Designing a nanobody against a DUF1653 domain-containing protein

A surface that mixes oily side chains, positive charges and bare backbone poses a chemical problem: a binder has to shield the nonpolar parts from water without burying polar groups that then lack a partner. The site considered here, on a DUF1653 domain-containing protein from an Alphaproteobacteria bacterium, spreads such a mixture across strands, loops and helix. All structures and binding effects below are predicted by computation, and none is measured in an experiment.

Target sequence: MKTLETYKHYKGGLYIKLYEALHTETNEELVIYACAVRGEIFARPKSQFYADIQEGDYSGPRFQLINHGMSKEDARTFLKEEF

Starting nanobody: QVQLVESGGGLVQAGGSLRLSCAASGRISSDYAMAWFRQAPGKEREFVAAVWWFGITDYADSVKGRFTISRDNAKNTVFLQMNSLKPEDTAVYYCAAIDADKNVDRQEDVDYWGQGTQVTVSS

Numbering is sequential along each chain and follows no antibody scheme. Each round makes one mutation in a binding loop (CDR) of the running best. At first this is the starting nanobody, which cannot be placed reliably on the target.

Round 1. What does K102->L in CDR3 do?

Prediction: The mutant is a poorer predicted binder. A charged side chain becomes nonpolar, but neither design has a dependable position on the target, so contacts cannot explain the loss. K102 stays.

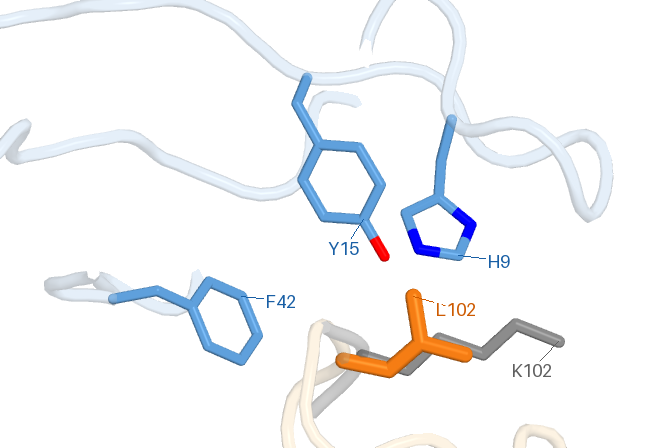
K102->L near target H9, Y15 and F42, with the old binder laid onto the new pose, the old side chain gray, the new one orange and target residues blue. The close-ups each come from a single predicted structure, whose polar contacts are dashed; the description keeps to bonds found in a majority of the models.

Round 2. How does F54->P in CDR2 fare?

Prediction: It gives about as good a predicted binder as the start. The placement remains uncertain with either the aromatic ring or the rigid proline, so the tie says little about this position. The mutation is not kept.

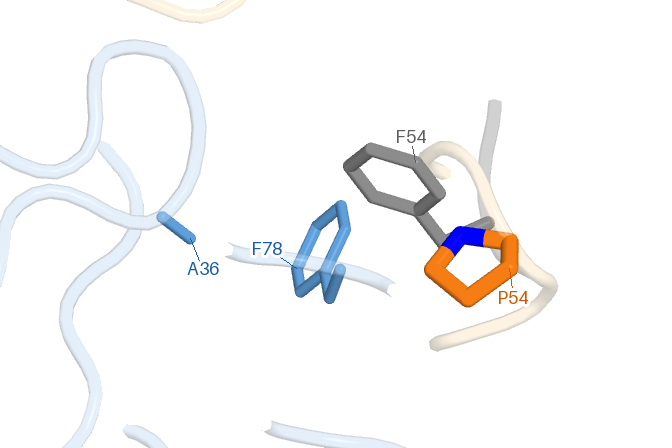
F54->P with target A36 and F78.

Round 3. What follows from S30->F in CDR1?

Prediction: A poorer predicted binder results, and serine stays. Replacing a small hydroxyl side chain with a large ring leaves the nanobody without a settled position, and there are no trustworthy contacts to interpret.

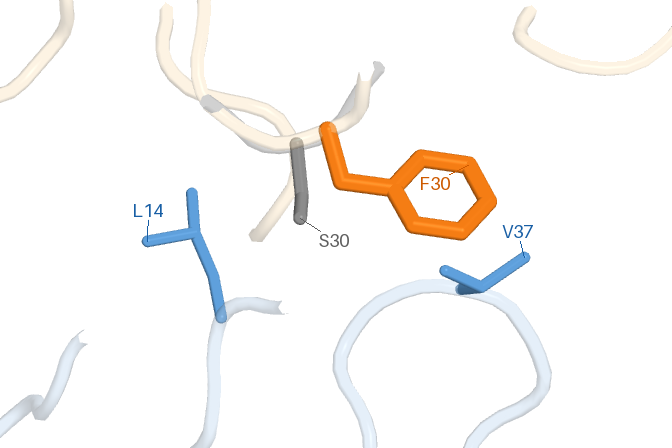
S30->F near target L14 and V37, with the old binder laid onto the new pose.

Round 4. What about S30->R at the same position?

Prediction: This is a better predicted binder and becomes the running best. The nanobody now takes a definite position, with R30 lying against the target's helical residue F78. Arginine's long chain and flat, charged tip both suit an aromatic neighbour, which may help to fix the orientation.

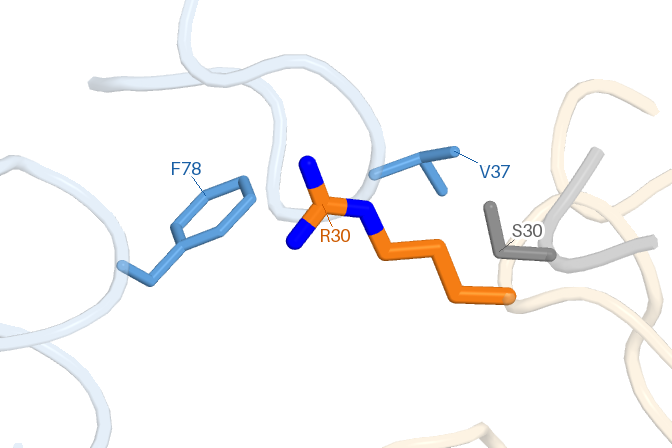
S30->R with target V37 and F78.

Round 5. What is the effect of D101->Y in CDR3?

Prediction: The design is neither a better nor a poorer predicted binder, so D101 stays. Aspartate forms a salt bridge with target R38, and its backbone hydrogen-bonds to that of target G13. Tyrosine gives up both and rests against target C35, V37 and R38. The added packing seems roughly to repay the lost polar interactions.

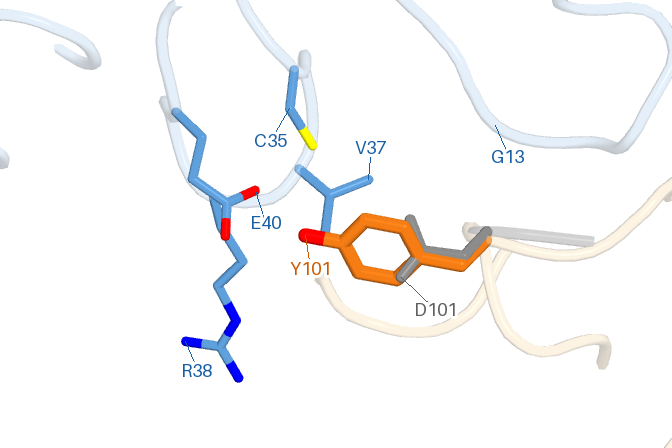
D101->Y with target G13, C35, V37, R38 and E40.

Round 6. How does D101->L compare with the running best?

Prediction: Leucine makes a better predicted binder and is carried forward with R30. It also gives up the salt bridge, but it keeps the backbone hydrogen bond to target G13 while pressing against V37 and R38. A plausible reading is that leucine covers the valine and the hydrocarbon part of the arginine without displacing the binder's backbone.

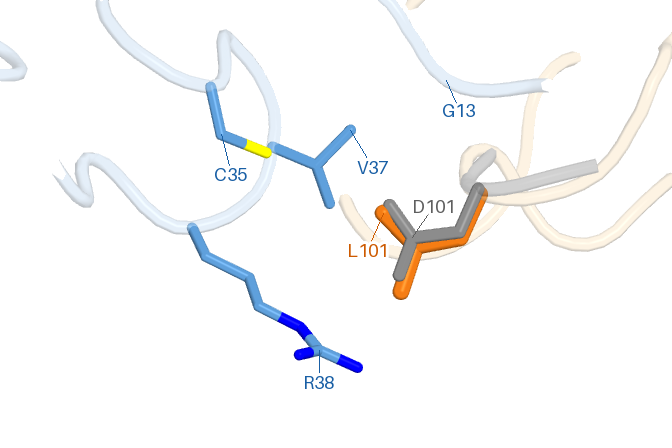
D101->L with target G13, C35, V37 and R38.

Round 7. What happens with W52->M in CDR2?

Prediction: The mutant is a far poorer predicted binder. Tryptophan sits against L14 on a target strand, and with methionine the complex can no longer be modelled with confidence. Both residues are hydrophobic, so the broad, rigid ring probably supplies a shape that a flexible chain cannot. W52 stays.

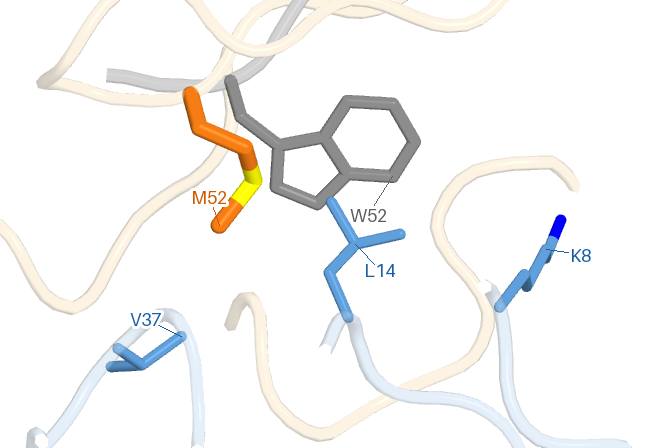
W52->M with target K8, L14 and V37.

Round 8. What does R30->Y in CDR1 do?

Prediction: It yields a much poorer predicted binder, and R30 stays. Tyrosine might seem a natural partner for target F78, which the arginine touches, yet the nanobody's placement becomes uncertain. This suggests that arginine's charge or flexible reach matters here.

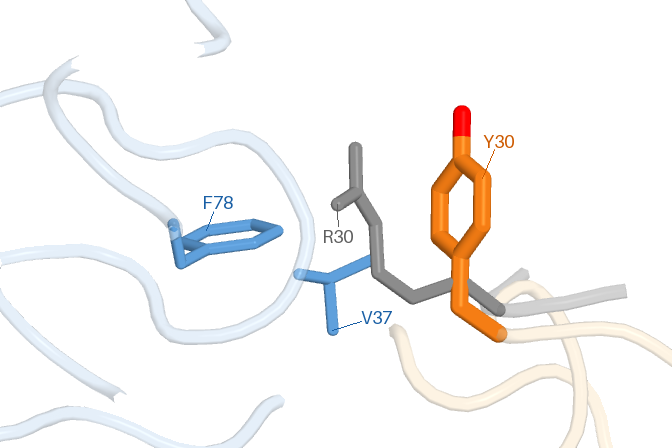
R30->Y with target V37 and F78.

Round 9. How does N103->L in CDR3 fare?

Prediction: The result is a better predicted binder, and L103 joins the running best. Asparagine hydrogen-bonds to the backbone of target Y10 and G12, whereas leucine lies against K11 and G12. The neighbouring binder residue K102 also loses its backbone hydrogen bond to target G13. Nonpolar contact with the lysine and glycine apparently outweighs these bonds, perhaps because water can readily replace hydrogen bonds at a surface.

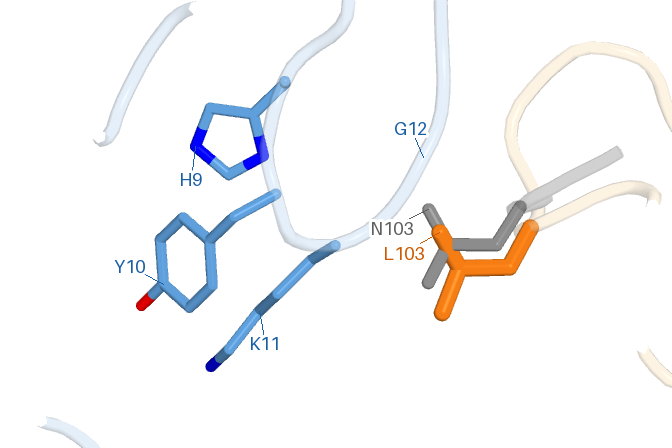
N103->L with target H9, Y10, K11 and G12.

Round 10. What follows from F54->V in CDR2?

Prediction: The mutant is a comparable predicted binder, so F54 stays. Phenylalanine touches target M70, D74 and F78, and the smaller valine keeps M70 and F78. Elsewhere, binder R30 gains contact with target E82, and binder W52 with target K8 and I66. These adjustments may offset the loss of the ring.

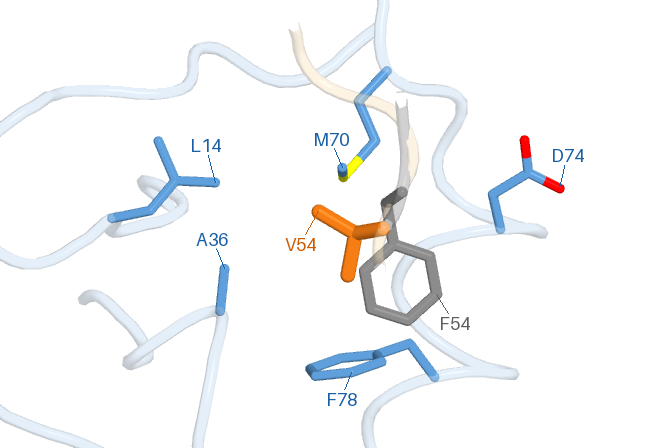
F54->V with target L14, A36, M70, D74 and F78.

Round 11. What is the effect of L101->S in CDR3?

Prediction: Serine makes a far poorer predicted binder and is dropped. In the running best, L101 covers target V37 and R38. Serine loses those contacts and offers only a backbone hydrogen bond to target G13. Aspartate, tyrosine and leucine each engage R38 in some way, so a side chain that reaches this target loop appears to be important.

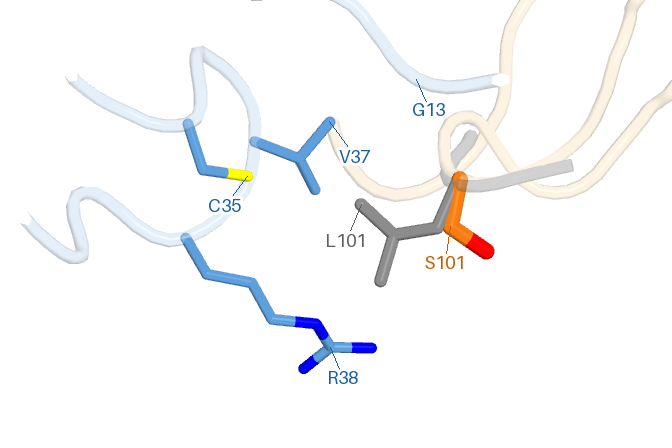
L101->S with target G13, C35, V37 and R38.

Round 12. What does F54->P do in the present running best?

Prediction: This time it gives a poorer predicted binder, and F54 stays. Proline keeps target F78 and adds L14 but loses M70 and D74. Binder R30 gains a hydrogen bond to the backbone of target F78, and binder W52 and W53 meet target I66 and F78 respectively, without making up the difference. Since valine keeps M70 and is tolerated, the cost may lie in losing M70 or in proline's backbone constraint. The tie in round 2 may simply reflect a design with no settled interface to disturb.

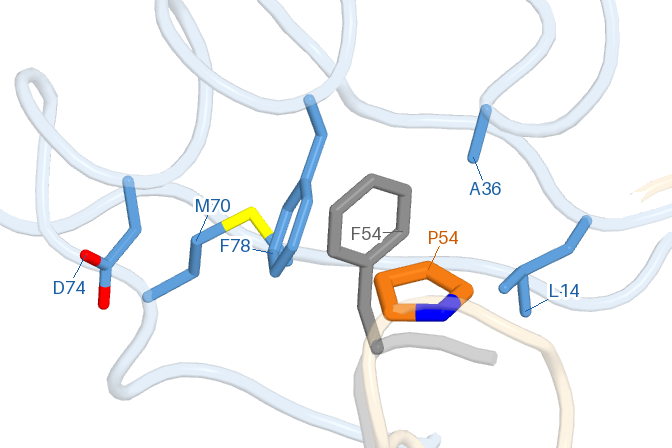
F54->P with target L14, A36, M70, D74 and F78.

Round 13. What happens with I56->W in CDR2?

Prediction: The design is a much poorer predicted binder. Isoleucine nestles among target L14, I66, G69 and M70. Tryptophan keeps all but G69, adds T6, A36 and H68, and hydrogen-bonds to the H68 backbone, while binder F54 loses touch with target D74. The contacts alone do not explain so large a drop, though the bulky ring may distort a close fit. I56 stays.

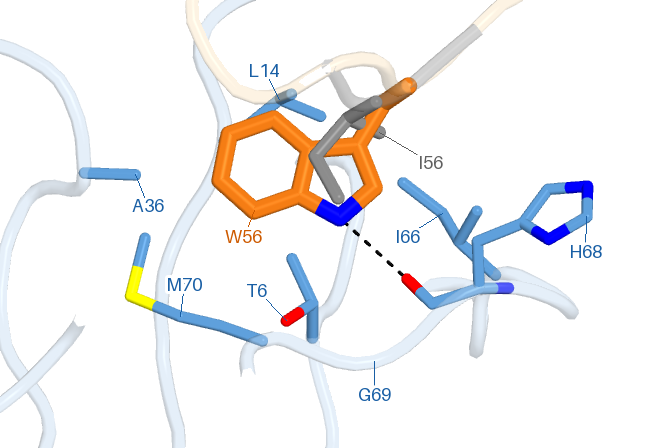
I56->W with target T6, L14, A36, I66, H68, G69 and M70.

Round 14. How does L103->F in CDR3 fare?

Prediction: A far poorer predicted binder results, and L103 stays. Leucine's fit against target K11 and G12 gives way to an uncertain placement of the whole nanobody. Hydrophobicity alone is therefore unlikely to explain leucine's advantage over asparagine, and the larger, flat ring may not fit this turn of the target.

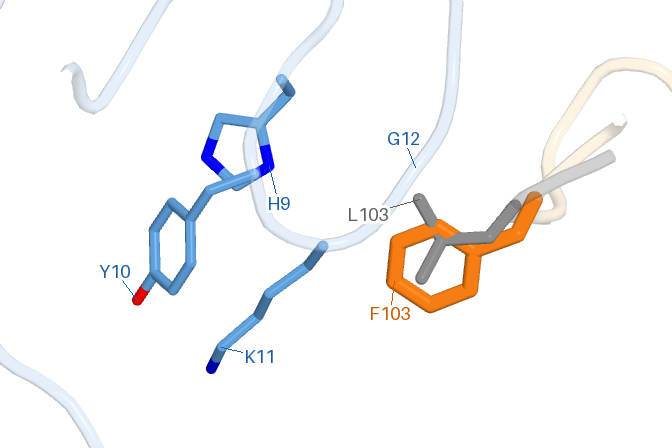
L103->F with target H9, Y10, K11 and G12.

Round 15. What does K102->L do in the present running best?

Prediction: It makes a much poorer predicted binder, so K102 stays. Lysine and leucine both only graze target K11, G12 and G13, and the contacts do not account for the result. As the mutation also loses in round 1, lysine may help through the shape of CDR3 or its exposure to water.

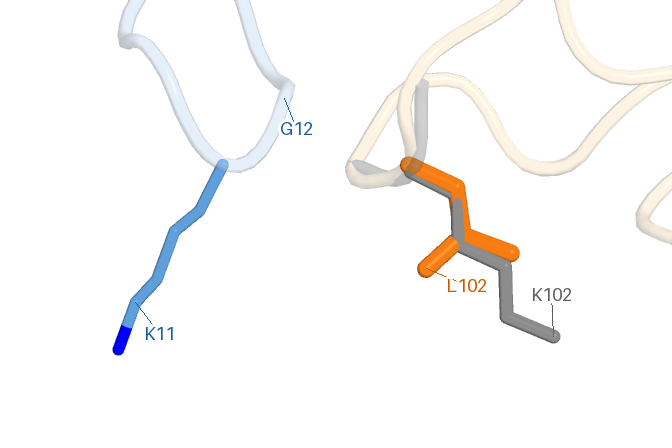
K102->L with target K11 and G12.

Round 16. What follows from R30->F in CDR1?

Prediction: The mutant is a far poorer predicted binder and is dropped. Without the arginine against target F78, the nanobody again has no reliable position. Together with rounds 3 and 8, this suggests that an uncharged ring cannot do the work of a long, positive side chain here.

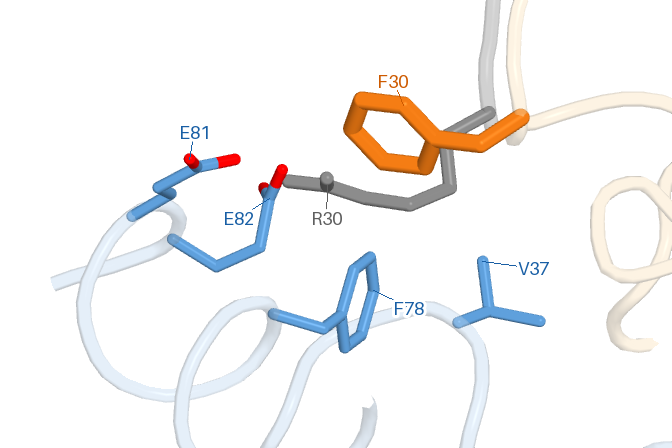
R30->F with target V37, F78, E81 and E82.

Round 17. What is the effect of T57->P in CDR2?

Prediction: Proline gives a better predicted binder, which becomes the running best. Threonine makes no lasting contact with the target, whereas proline rests against target H68, and neighbouring binder I56 gains contact with target T6. The ring may both add packing surface and hold CDR2 in a favorable shape.

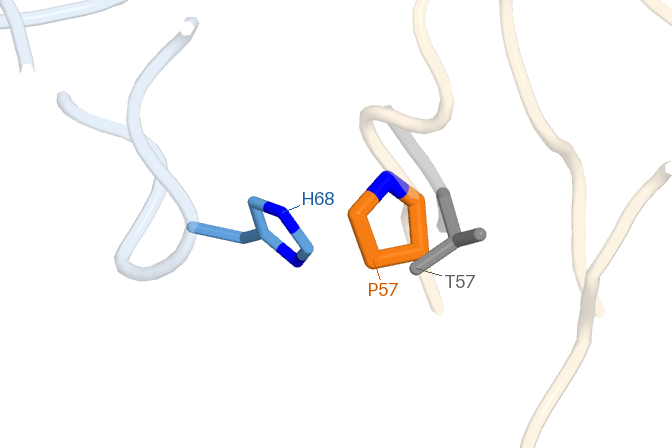
T57->P with target H68.

The best design overall carries S30->R/T57->P/D101->L/N103->L. It is a far better predicted binder than the start, and its interface is modelled with confidence.

Final nanobody: QVQLVESGGGLVQAGGSLRLSCAASGRISRDYAMAWFRQAPGKEREFVAAVWWFGIPDYADSVKGRFTISRDNAKNTVFLQMNSLKPEDTAVYYCAAIDALKLVDRQEDVDYWGQGTQVTVSS

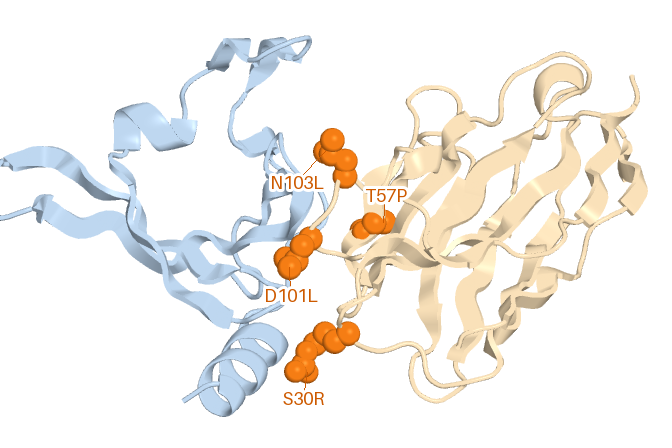
The whole final complex, with the target pale blue, the binder pale orange and the side chains that differ from the start as orange spheres.

The predictions favor a binder that meets this target mainly through closely fitting nonpolar side chains, supported by a few charges. In CDR1 they favor arginine at 30, against target F78. In CDR2 they favor tryptophan at 52 against target L14, phenylalanine or valine at 54 against M70 and F78, isoleucine at 56 among T6, L14, I66, H68 and M70, and proline at 57 against H68. In CDR3 they favor leucine at 101, covering target V37 and R38 with its backbone bonded to G13, and leucine at 103 against target K11 and G12. Lysine is preferred to leucine at 102 despite its slight contact. Binder D58 forms a salt bridge with target K8 and binder A100 touches target V37, although no round tests either.

The predictions argue against phenylalanine or tyrosine at 30, bulky rings at 56 and 103, methionine at 52, serine at 101 and proline at 54. On this surface, a side chain of suitable size and shape appears to matter more to predicted binding than simply adding contacts or hydrogen bonds.